Biochemist: One phenylalanine on a target helix has three antibody side chains gathered around it. What are the molecules?

Structural biologist: The target is an Hpt domain-containing protein from Flavobacterium sp., and the binder is an antibody Fv. Every structure and binding outcome here is computed, with no experiment behind it.

Biochemist: So the target is: MAINYNLAKVFALADGDTDFVLKIARIFVEDVPKDLKELEKAIKQKKYEEAFLFAHKIKPSLELFGMLITHDDIILIESWAQLKGKRKEIAATFDSIKIQIGKAIKEIKKDYSIQ

And the starting Fv, our first reference, is: VH: QVQLLQGGAGLLKPSETLSLTCAVYGGSFRLYRWSWIRQPPGKGLEWIGEIKHNGRANYNPSLESRISISVDTSKNQVFLRVRFVTAADTAVYFCSGRGILTAGDPALDIWGQGTMVTVSS VL: DIVMTQSPLSLPVTPGEPASISCRSSQSLVLSNGYSNLVWYLQKPGQAPHLLIYLASFRDSGVPGRFSGSGSGTDFTLKISRVEVEDVGVYYCMQKSNGRFTFGQGTKLEIK

Predicted structure:
Amino acid sequence: MAINYNLAKVFALADGDTDFVLKIARIFVEDVPKDLKELEKAIKQKKYEEAFLFAHKIKPSLELFGMLITHDDIILIESWAQLKGKRKEIAATFDSIKIQIGKAIKEIKKDYSIQ
Amino acid sequence: QVQLLQGGAGLLKPSETLSLTCAVYGGSFRLYRWSWIRQPPGKGLEWIGEIKHNGRANYNPSLESRISISVDTSKNQVFLRVRFVTAADTAVYFCSGRGILTAGDPALDIWGQGTMVTVSS
Amino acid sequence: DIVMTQSPLSLPVTPGEPASISCRSSQSLVLSNGYSNLVWYLQKPGQAPHLLIYLASFRDSGVPGRFSGSGSGTDFTLKISRVEVEDVGVYYCMQKSNGRFTFGQGTKLEIK
Repeated sequence: MAINYNLAKVFALADGDTDFVLKIARIFVEDVPKDLKELEKAIKQKKYEEAFLFAHKIKPSLELFGMLITHDDIILIESWAQLKGKRKEIAATFDSIKIQIGKAIKEIKKDYSIQ
Repeated sequence: QVQLLQGGAGLLKPSETLSLTCAVYGGSFRLYRWSWIRQPPGKGLEWIGEIKHNGRANYNPSLESRISISVDTSKNQVFLRVRFVTAADTAVYFCSGRGILTAGDPALDIWGQGTMVTVSS
Repeated sequence: DIVMTQSPLSLPVTPGEPASISCRSSQSLVLSNGYSNLVWYLQKPGQAPHLLIYLASFRDSGVPGRFSGSGSGTDFTLKISRVEVEDVGVYYCMQKSNGRFTFGQGTKLEIK
């Protein structure tokens, strides 16, 4: 049983199609880190609209993969961007998101034999 | 690049059943929610309903009793049926898609070309 | 359930002049992230609608910079800084809540 993600919603979408499950896992592993890198860059540069857009883009994938705590943290990033907050206010939240996504990706790659 | 190609058309008589098809190309059918929208001549847009790939649909309550939306996921097709049509059902009918992993949620970001349906009086 | 009300319903303009379209919702469209869930479409003559603006203020890819959306909560505005002839058509605001979409009545933008 995976500790850092849950594919119950992906299995419900797949309806027995195992190739679909693998495709979705590959998309997560490939796309989420890229968006996360852009989010980090936007936070450091105080580009609030970009930070919101990348956090917002990542958010549905976190829900789909059952990463509920990380999903709640990404909502905090969205709100921080809306309020044009200070970097120090969100740094710990972003670091937690980075760690949790990294753990989930490591597990997904192992479970589905993805490079 | 997802593309929607609409099929079916017509001139219908009152009380007949309208049947329309929307074929989906170039994308993952399961990652979208599919809607039907209609537009009577010279009037605004009216949402008819939305369906998931698993066949669960959600309808505009004002139209629900006569409407069914269905899918054939193996063929990437979405269907609309409207029973007991009247002249009030004369409209252009659009199919449209909403990606569940896009930043533009809830926007309907892909649209078919529209199908004109005329119900004679 | 949520009613979307646009004004004006008809908007004759001279090319090169600004245009402004208002949309009001009967209930707040504010999401938990603080943005409002309001979409703008343009339907050019003889075409399907196409997306202009989402989340009240974000332009879709390829939409010219002369289009801008603003507003929050219940009151929203679409502005065109300098109207061009290809901007002719009907503009719709839209929202989604409780699994249901509702559109404004449309604003027909015409060249004088």

Structural biologist: Numbering runs sequentially along each chain. Binder residues carry VH or VL; the rest are the target's. That phenylalanine is Phe52, met by VL Tyr35, VL Leu55 and VL Phe58. VH covers a patch around Phe20 and reaches His56 and Pro60.

Biochemist: Do serine in place of VH Arg30 and arginine in place of VL Tyr35 make the binder stickier?

Structural biologist: No, less sticky, by prediction. In CDR-H1, VH Arg30 hydrogen-bonds to the Leu13 and Ala14 backbone, salt-bridges Asp17 and lies against Phe20. In CDR-L1, VL Tyr35 contacts Phe52 and Gln82. Serine lacks arginine's reach and charge, but this variant has no reliable pose, and either mutation could be responsible.

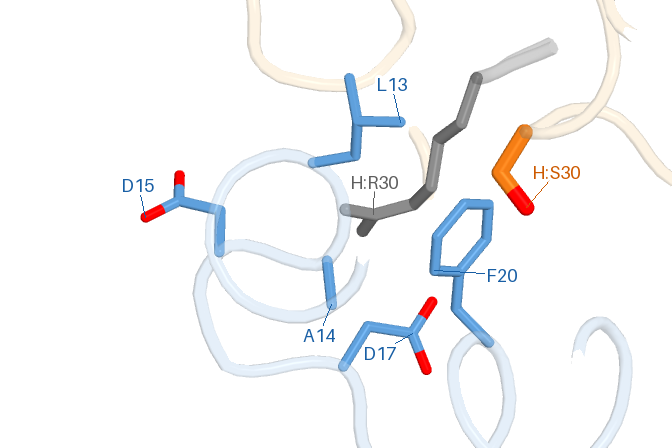
Serine in place of VH Arg30 near Leu13, Ala14, Asp17 and Phe20, with the old side chain gray, the new orange and target residues blue. Each close-up shows one of several predicted models, with close polar atoms joined by dashes; a bond that most other predictions lack is treated as absent in the text.

Biochemist: Could leucines in place of VH Arg30 and VL Phe58 give a tighter hold?

Structural biologist: No, a looser predicted hold, again with uncertain placement. Leucine cannot make the salt bridge, and in CDR-L2 it removes a ring resting against Glu49 and Phe52.

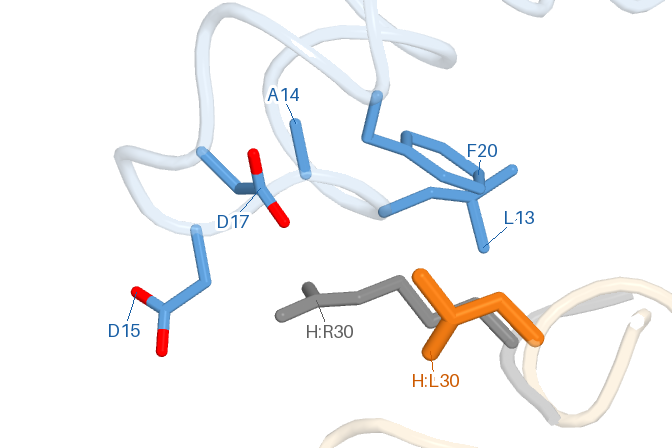
Leucine in place of VH Arg30, overlaid on the reference pose near Leu13, Ala14, Asp17 and Phe20.

Biochemist: Up, down or flat: binding with histidine in place of VL Asn33 and lysine in place of VL Ser57?

Structural biologist: Up, and far up, in the prediction. VL position 33 trades a hydrogen bond to Glu78 for packing against Phe52. VL Lys57 forms a salt bridge with Glu49, where serine made no lasting contact, and framework residue VL Tyr54 now meets Leu53. Ring packing and charge pairing may both help. This becomes the reference.

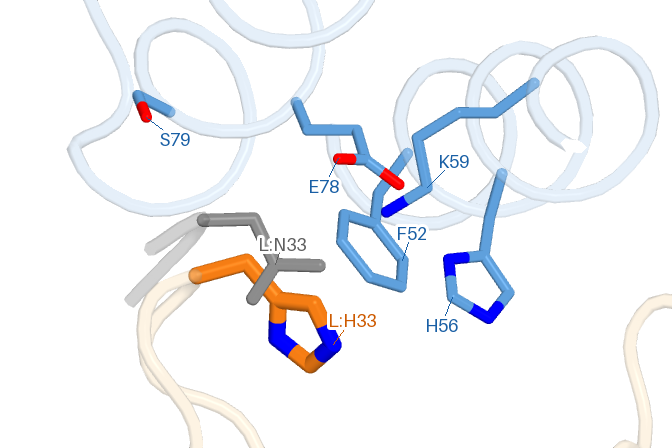
Histidine in place of VL Asn33 near Phe52, His56 and Glu78.

Biochemist: Tell me what arginine in place of VH Lys52 and asparagine in place of VL His33 do to affinity.

Structural biologist: They lower predicted affinity. Neither side chain at VH position 52, in CDR-H2, engages the target steadily, and VL Asn33 still meets Phe52. The contacts leave the drop unexplained.

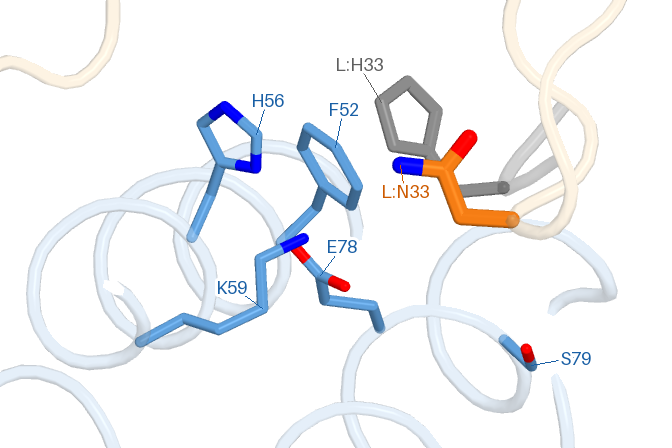
Asparagine in place of VL His33 near Phe52, His56 and Glu78.

Biochemist: Can you tell me whether aspartate in place of VH Pro106 and glutamate in place of VL Asp60 damage the interface?

Structural biologist: No, they likely benefit modelled binding. Neither position has a stable target contact before or after, but neighbouring VH Asp105 gains a hydrogen bond to His56. Replacing proline may let CDR-H3 settle differently, though neither mutation appears alone. Both join the reference.

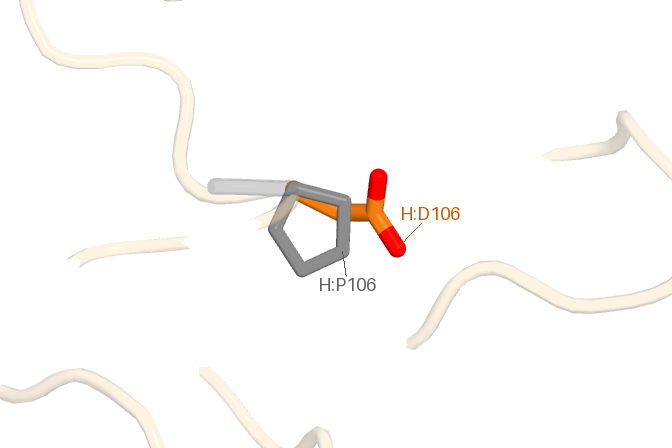
Aspartate in place of VH Pro106, with no target residue close enough to draw.

Biochemist: Is the binder stickier with glycine in place of VH Asp109 and asparagine in place of VL His33?

Structural biologist: No, it is predicted to be less sticky. VH position 109 stays off the target and the Phe52 contact persists, but VH His53 loses its hydrogen bond to the Leu13 backbone, perhaps indirectly.

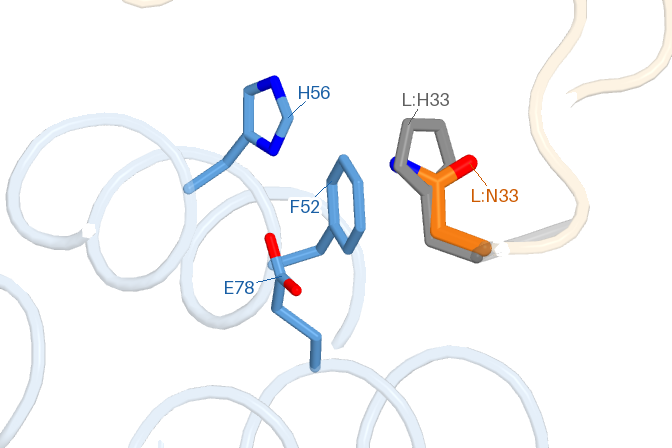
Asparagine in place of VL His33 beside Phe52, His56 and Glu78.

Biochemist: Could threonine in place of VH Ala57, with asparagine in place of VL His33, tighten the hold?

Structural biologist: No, the computed hold loosens. VH position 57 makes no steady contact either way, and asparagine again meets Phe52. All three variants restoring it fall behind, suggesting histidine's ring fits better, although each carries another mutation.

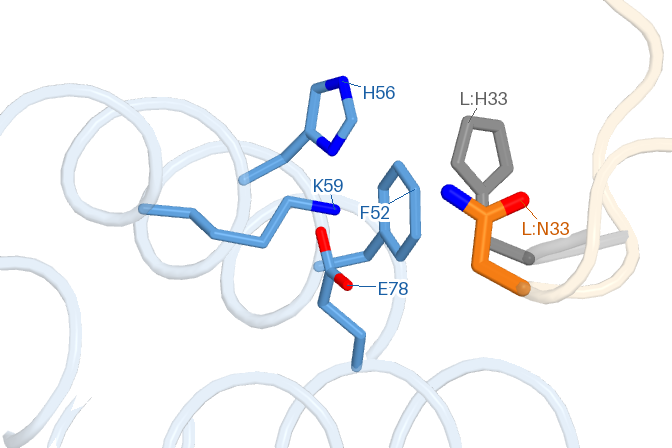
Asparagine in place of VL His33 near Phe52, His56, Lys59 and Glu78.

Biochemist: Up, down or flat with phenylalanines in place of VH Leu31 and VL Tyr35?

Structural biologist: Sharply down, as modelled. VH Leu31 sits against Phe20 and Ile24; the ring adds Lys23 and Ile27. VL Phe35 keeps Phe52 and Gln82 despite losing the hydroxyl. Crowding or lost polarity might matter, but more contact evidently need not mean a better fit.

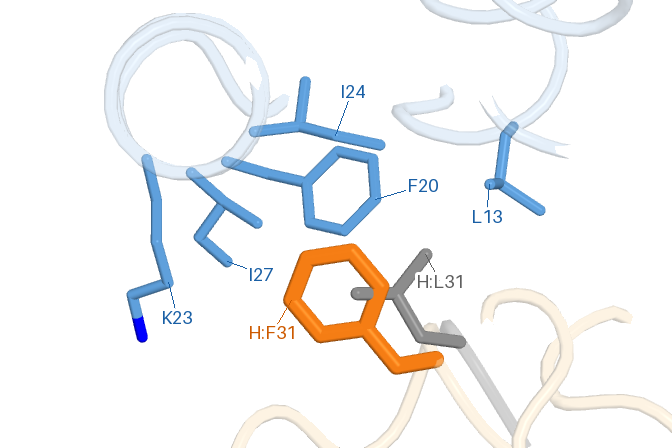
Phenylalanine in place of VH Leu31 near Phe20, Lys23, Ile24 and Ile27.

Biochemist: Tell me how asparagine in place of VH Ser28 and tryptophan in place of VL Phe58 affect affinity.

Structural biologist: They lower predicted affinity greatly. VH Asn28 only grazes Phe20 and Lys23, as serine does. VL Trp58 keeps Glu49 and Leu53 but loses Phe52, so the larger ring may fit poorly.

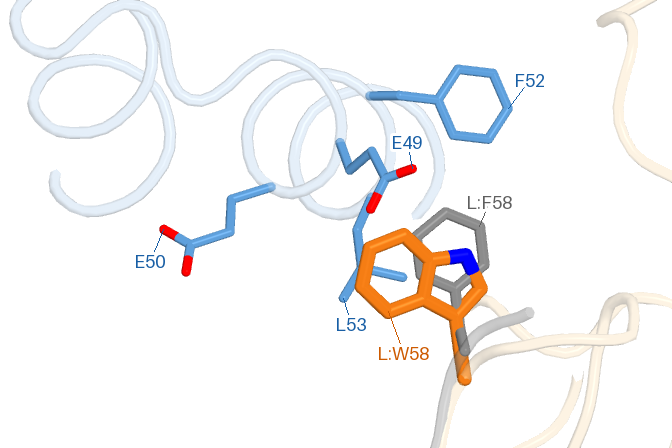
Tryptophan in place of VL Phe58 near Glu49, Phe52 and Leu53.

Biochemist: Would isoleucine in place of VH Leu101 and valine in place of VL Tyr35 damage the interface?

Structural biologist: Yes, predicted binding likely suffers badly. In the reference, VH Leu101 of CDR-H3 rests on Pro60, and VL Tyr35 on Phe52 and Gln82. Both replacements branch close to the backbone, which could spoil those fits, but no dependable pose emerges to show it.

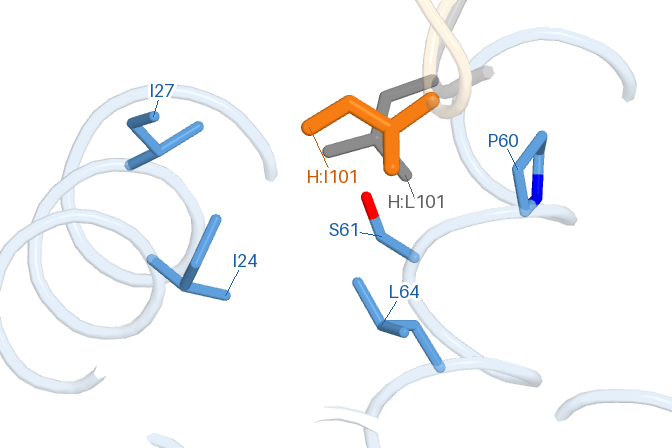
Isoleucine in place of VH Leu101 near Pro60, Ser61 and Leu64.

Biochemist: Do glutamine in place of VH Leu31 and isoleucine in place of VL Leu55 make it stickier?

Structural biologist: No, far less sticky in the prediction. VH Gln31 keeps Phe20 and Ile24, and VL Ile55 presses on Phe52 and His56, which leucine only brushes. VH Asp105 also adds packing with His56, and VL His33 with Glu78. Those gains don't explain the fall; a polar amide against hydrophobic residues might.

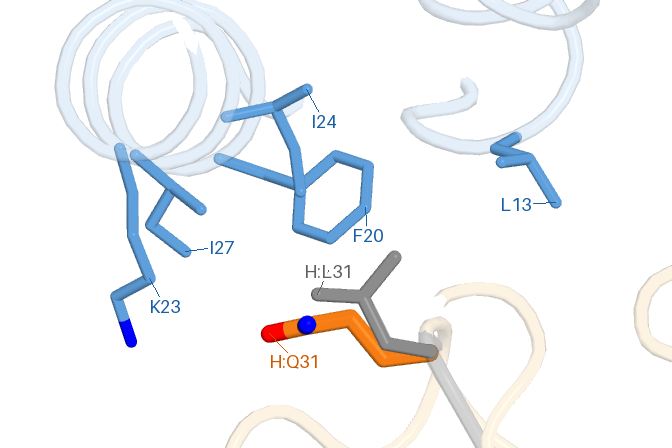
Glutamine in place of VH Leu31 near Leu13, Phe20 and Ile24.

Biochemist: Could asparagine in place of VH Asp105 and threonine in place of VL Leu55 tighten the hold?

Structural biologist: No, the predicted hold is much looser. Neutral VH Asn105 loses the His56 hydrogen bond and just skims Pro60. VL Thr55 keeps a faint touch on Phe52 but none on His56. Both withdraw from that histidine, a plausible cause.

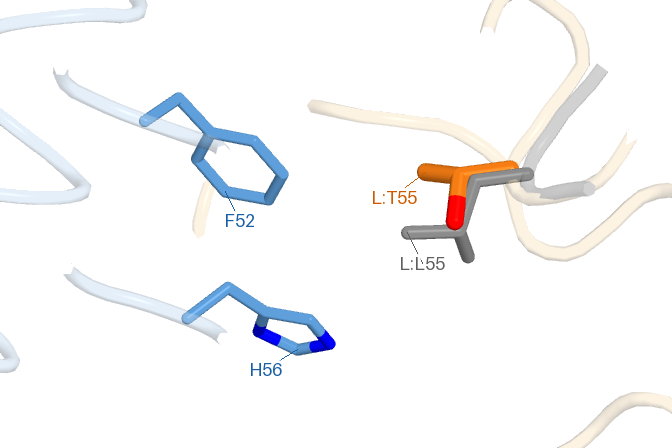
Threonine in place of VL Leu55 near Phe52 and His56.

Biochemist: Up, down or flat with leucine in place of VH Ser28 and asparagine in place of VL Tyr35?

Structural biologist: Up, by prediction. VH Leu28 turns glancing contacts into packing against Phe20, Lys23 and Ile27, extending the hydrophobic cover. VL Asn35 keeps Phe52 and now hydrogen-bonds to Gln82, amide meeting amide. Either could help, and both enter the reference.

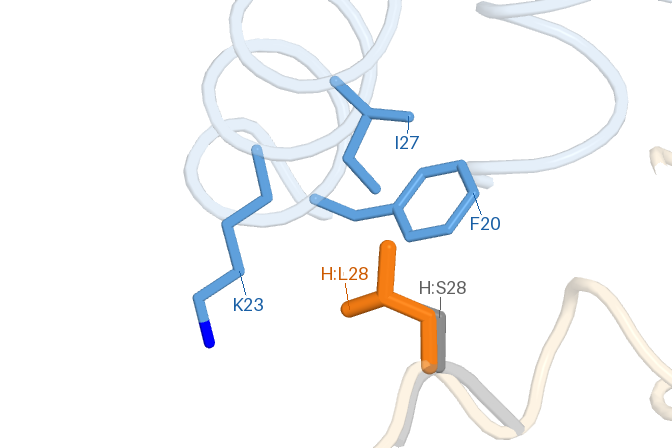
Leucine in place of VH Ser28 near Phe20, Lys23 and Ile27.

Biochemist: Tell me what glutamate in place of VH Leu31 and arginine in place of VH Ala103 do to affinity.

Structural biologist: They lower computed affinity steeply, leaving the pose in doubt. Glutamate brings charge where leucine meets Phe20 and Ile24. VH Ala103 hydrogen-bonds through its backbone to His56 and nestles against Lys57, where a bulky positive side chain could clash or be repelled.

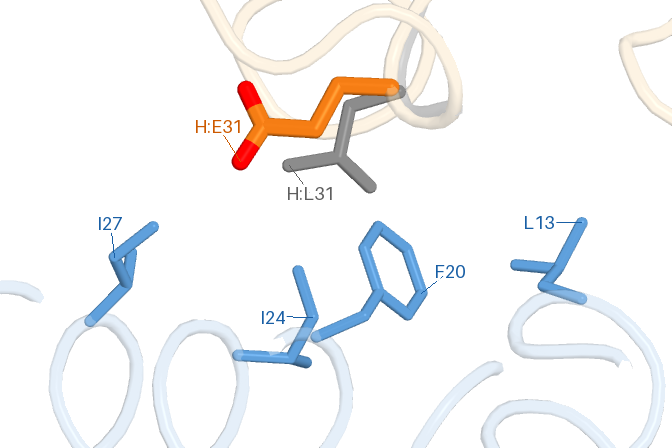
Glutamate in place of VH Leu31 near Leu13, Phe20, Ile24 and Ile27.

Biochemist: Can you tell me whether methionine in place of VH Leu31 and isoleucine in place of VL Leu55 damage the interface?

Structural biologist: Yes, modelled binding likely suffers. VH Met31 retains Phe20 and Ile24, VL Ile55 packs against Phe52 but leaves His56, and VH Asp105 adds packing there. However, hydrogen bonds vanish between VH Arg30 and the Ala14 backbone, and between the VL His33 backbone and Gln82. Even conservative mutations may unsettle neighbours.

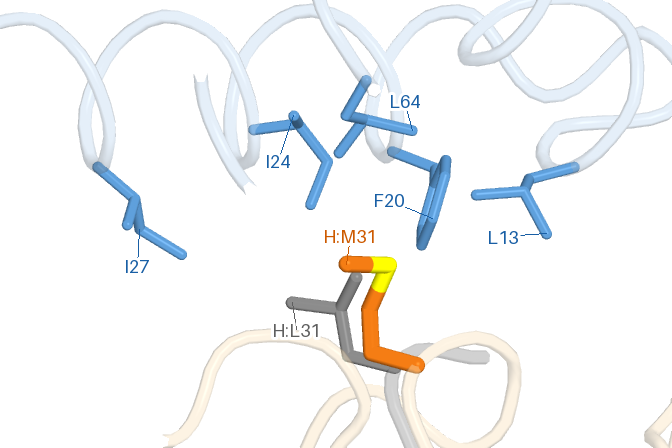
Methionine in place of VH Leu31 near Phe20, Ile24 and Leu64.

Biochemist: Which design comes out best overall?

Structural biologist: The one carrying VH Leu28, VH Asp106, VL His33, VL Asn35, VL Lys57 and VL Glu60. Its predicted interface is confident and far better than the start's: VH: QVQLLQGGAGLLKPSETLSLTCAVYGGLFRLYRWSWIRQPPGKGLEWIGEIKHNGRANYNPSLESRISISVDTSKNQVFLRVRFVTAADTAVYFCSGRGILTAGDDALDIWGQGTMVTVSS VL: DIVMTQSPLSLPVTPGEPASISCRSSQSLVLSHGNSNLVWYLQKPGQAPHLLIYLAKFRESGVPGRFSGSGSGTDFTLKISRVEVEDVGVYYCMQKSNGRFTFGQGTKLEIK

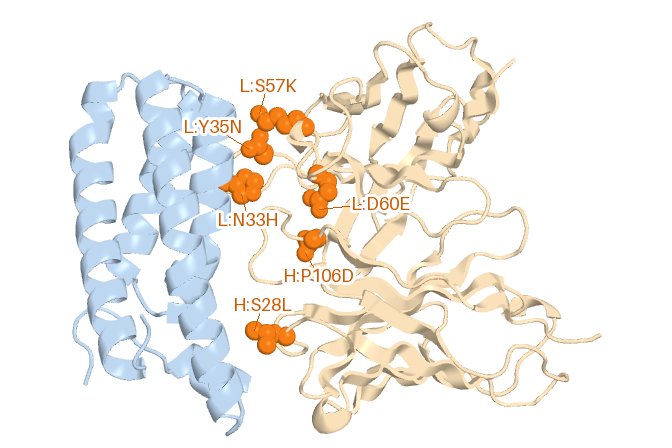
The final complex, target pale blue and binder pale orange, with side chains differing from the start as orange spheres.

Biochemist: What does this target want from a binder?

Structural biologist: The predictions favor leucines at VH 28 and 31 over the Phe20 patch and at VH 101 against Pro60 and Leu64, with VH Arg30 bonding to Asp17 and the nearby backbone. His56 suits small VH Ala103 and acidic VH Asp105. Around Phe52 they favor rings at VL 33 and 58, plus VL Asn35 bonding to Gln82 and VL Lys57 pairing with Glu49.

They disfavor polar, charged or larger replacements for VH Leu31, tryptophan at VL 58, arginine at VH 103, and isoleucine or threonine for VL Leu55. Because every mutation comes paired, each individual preference remains an inference.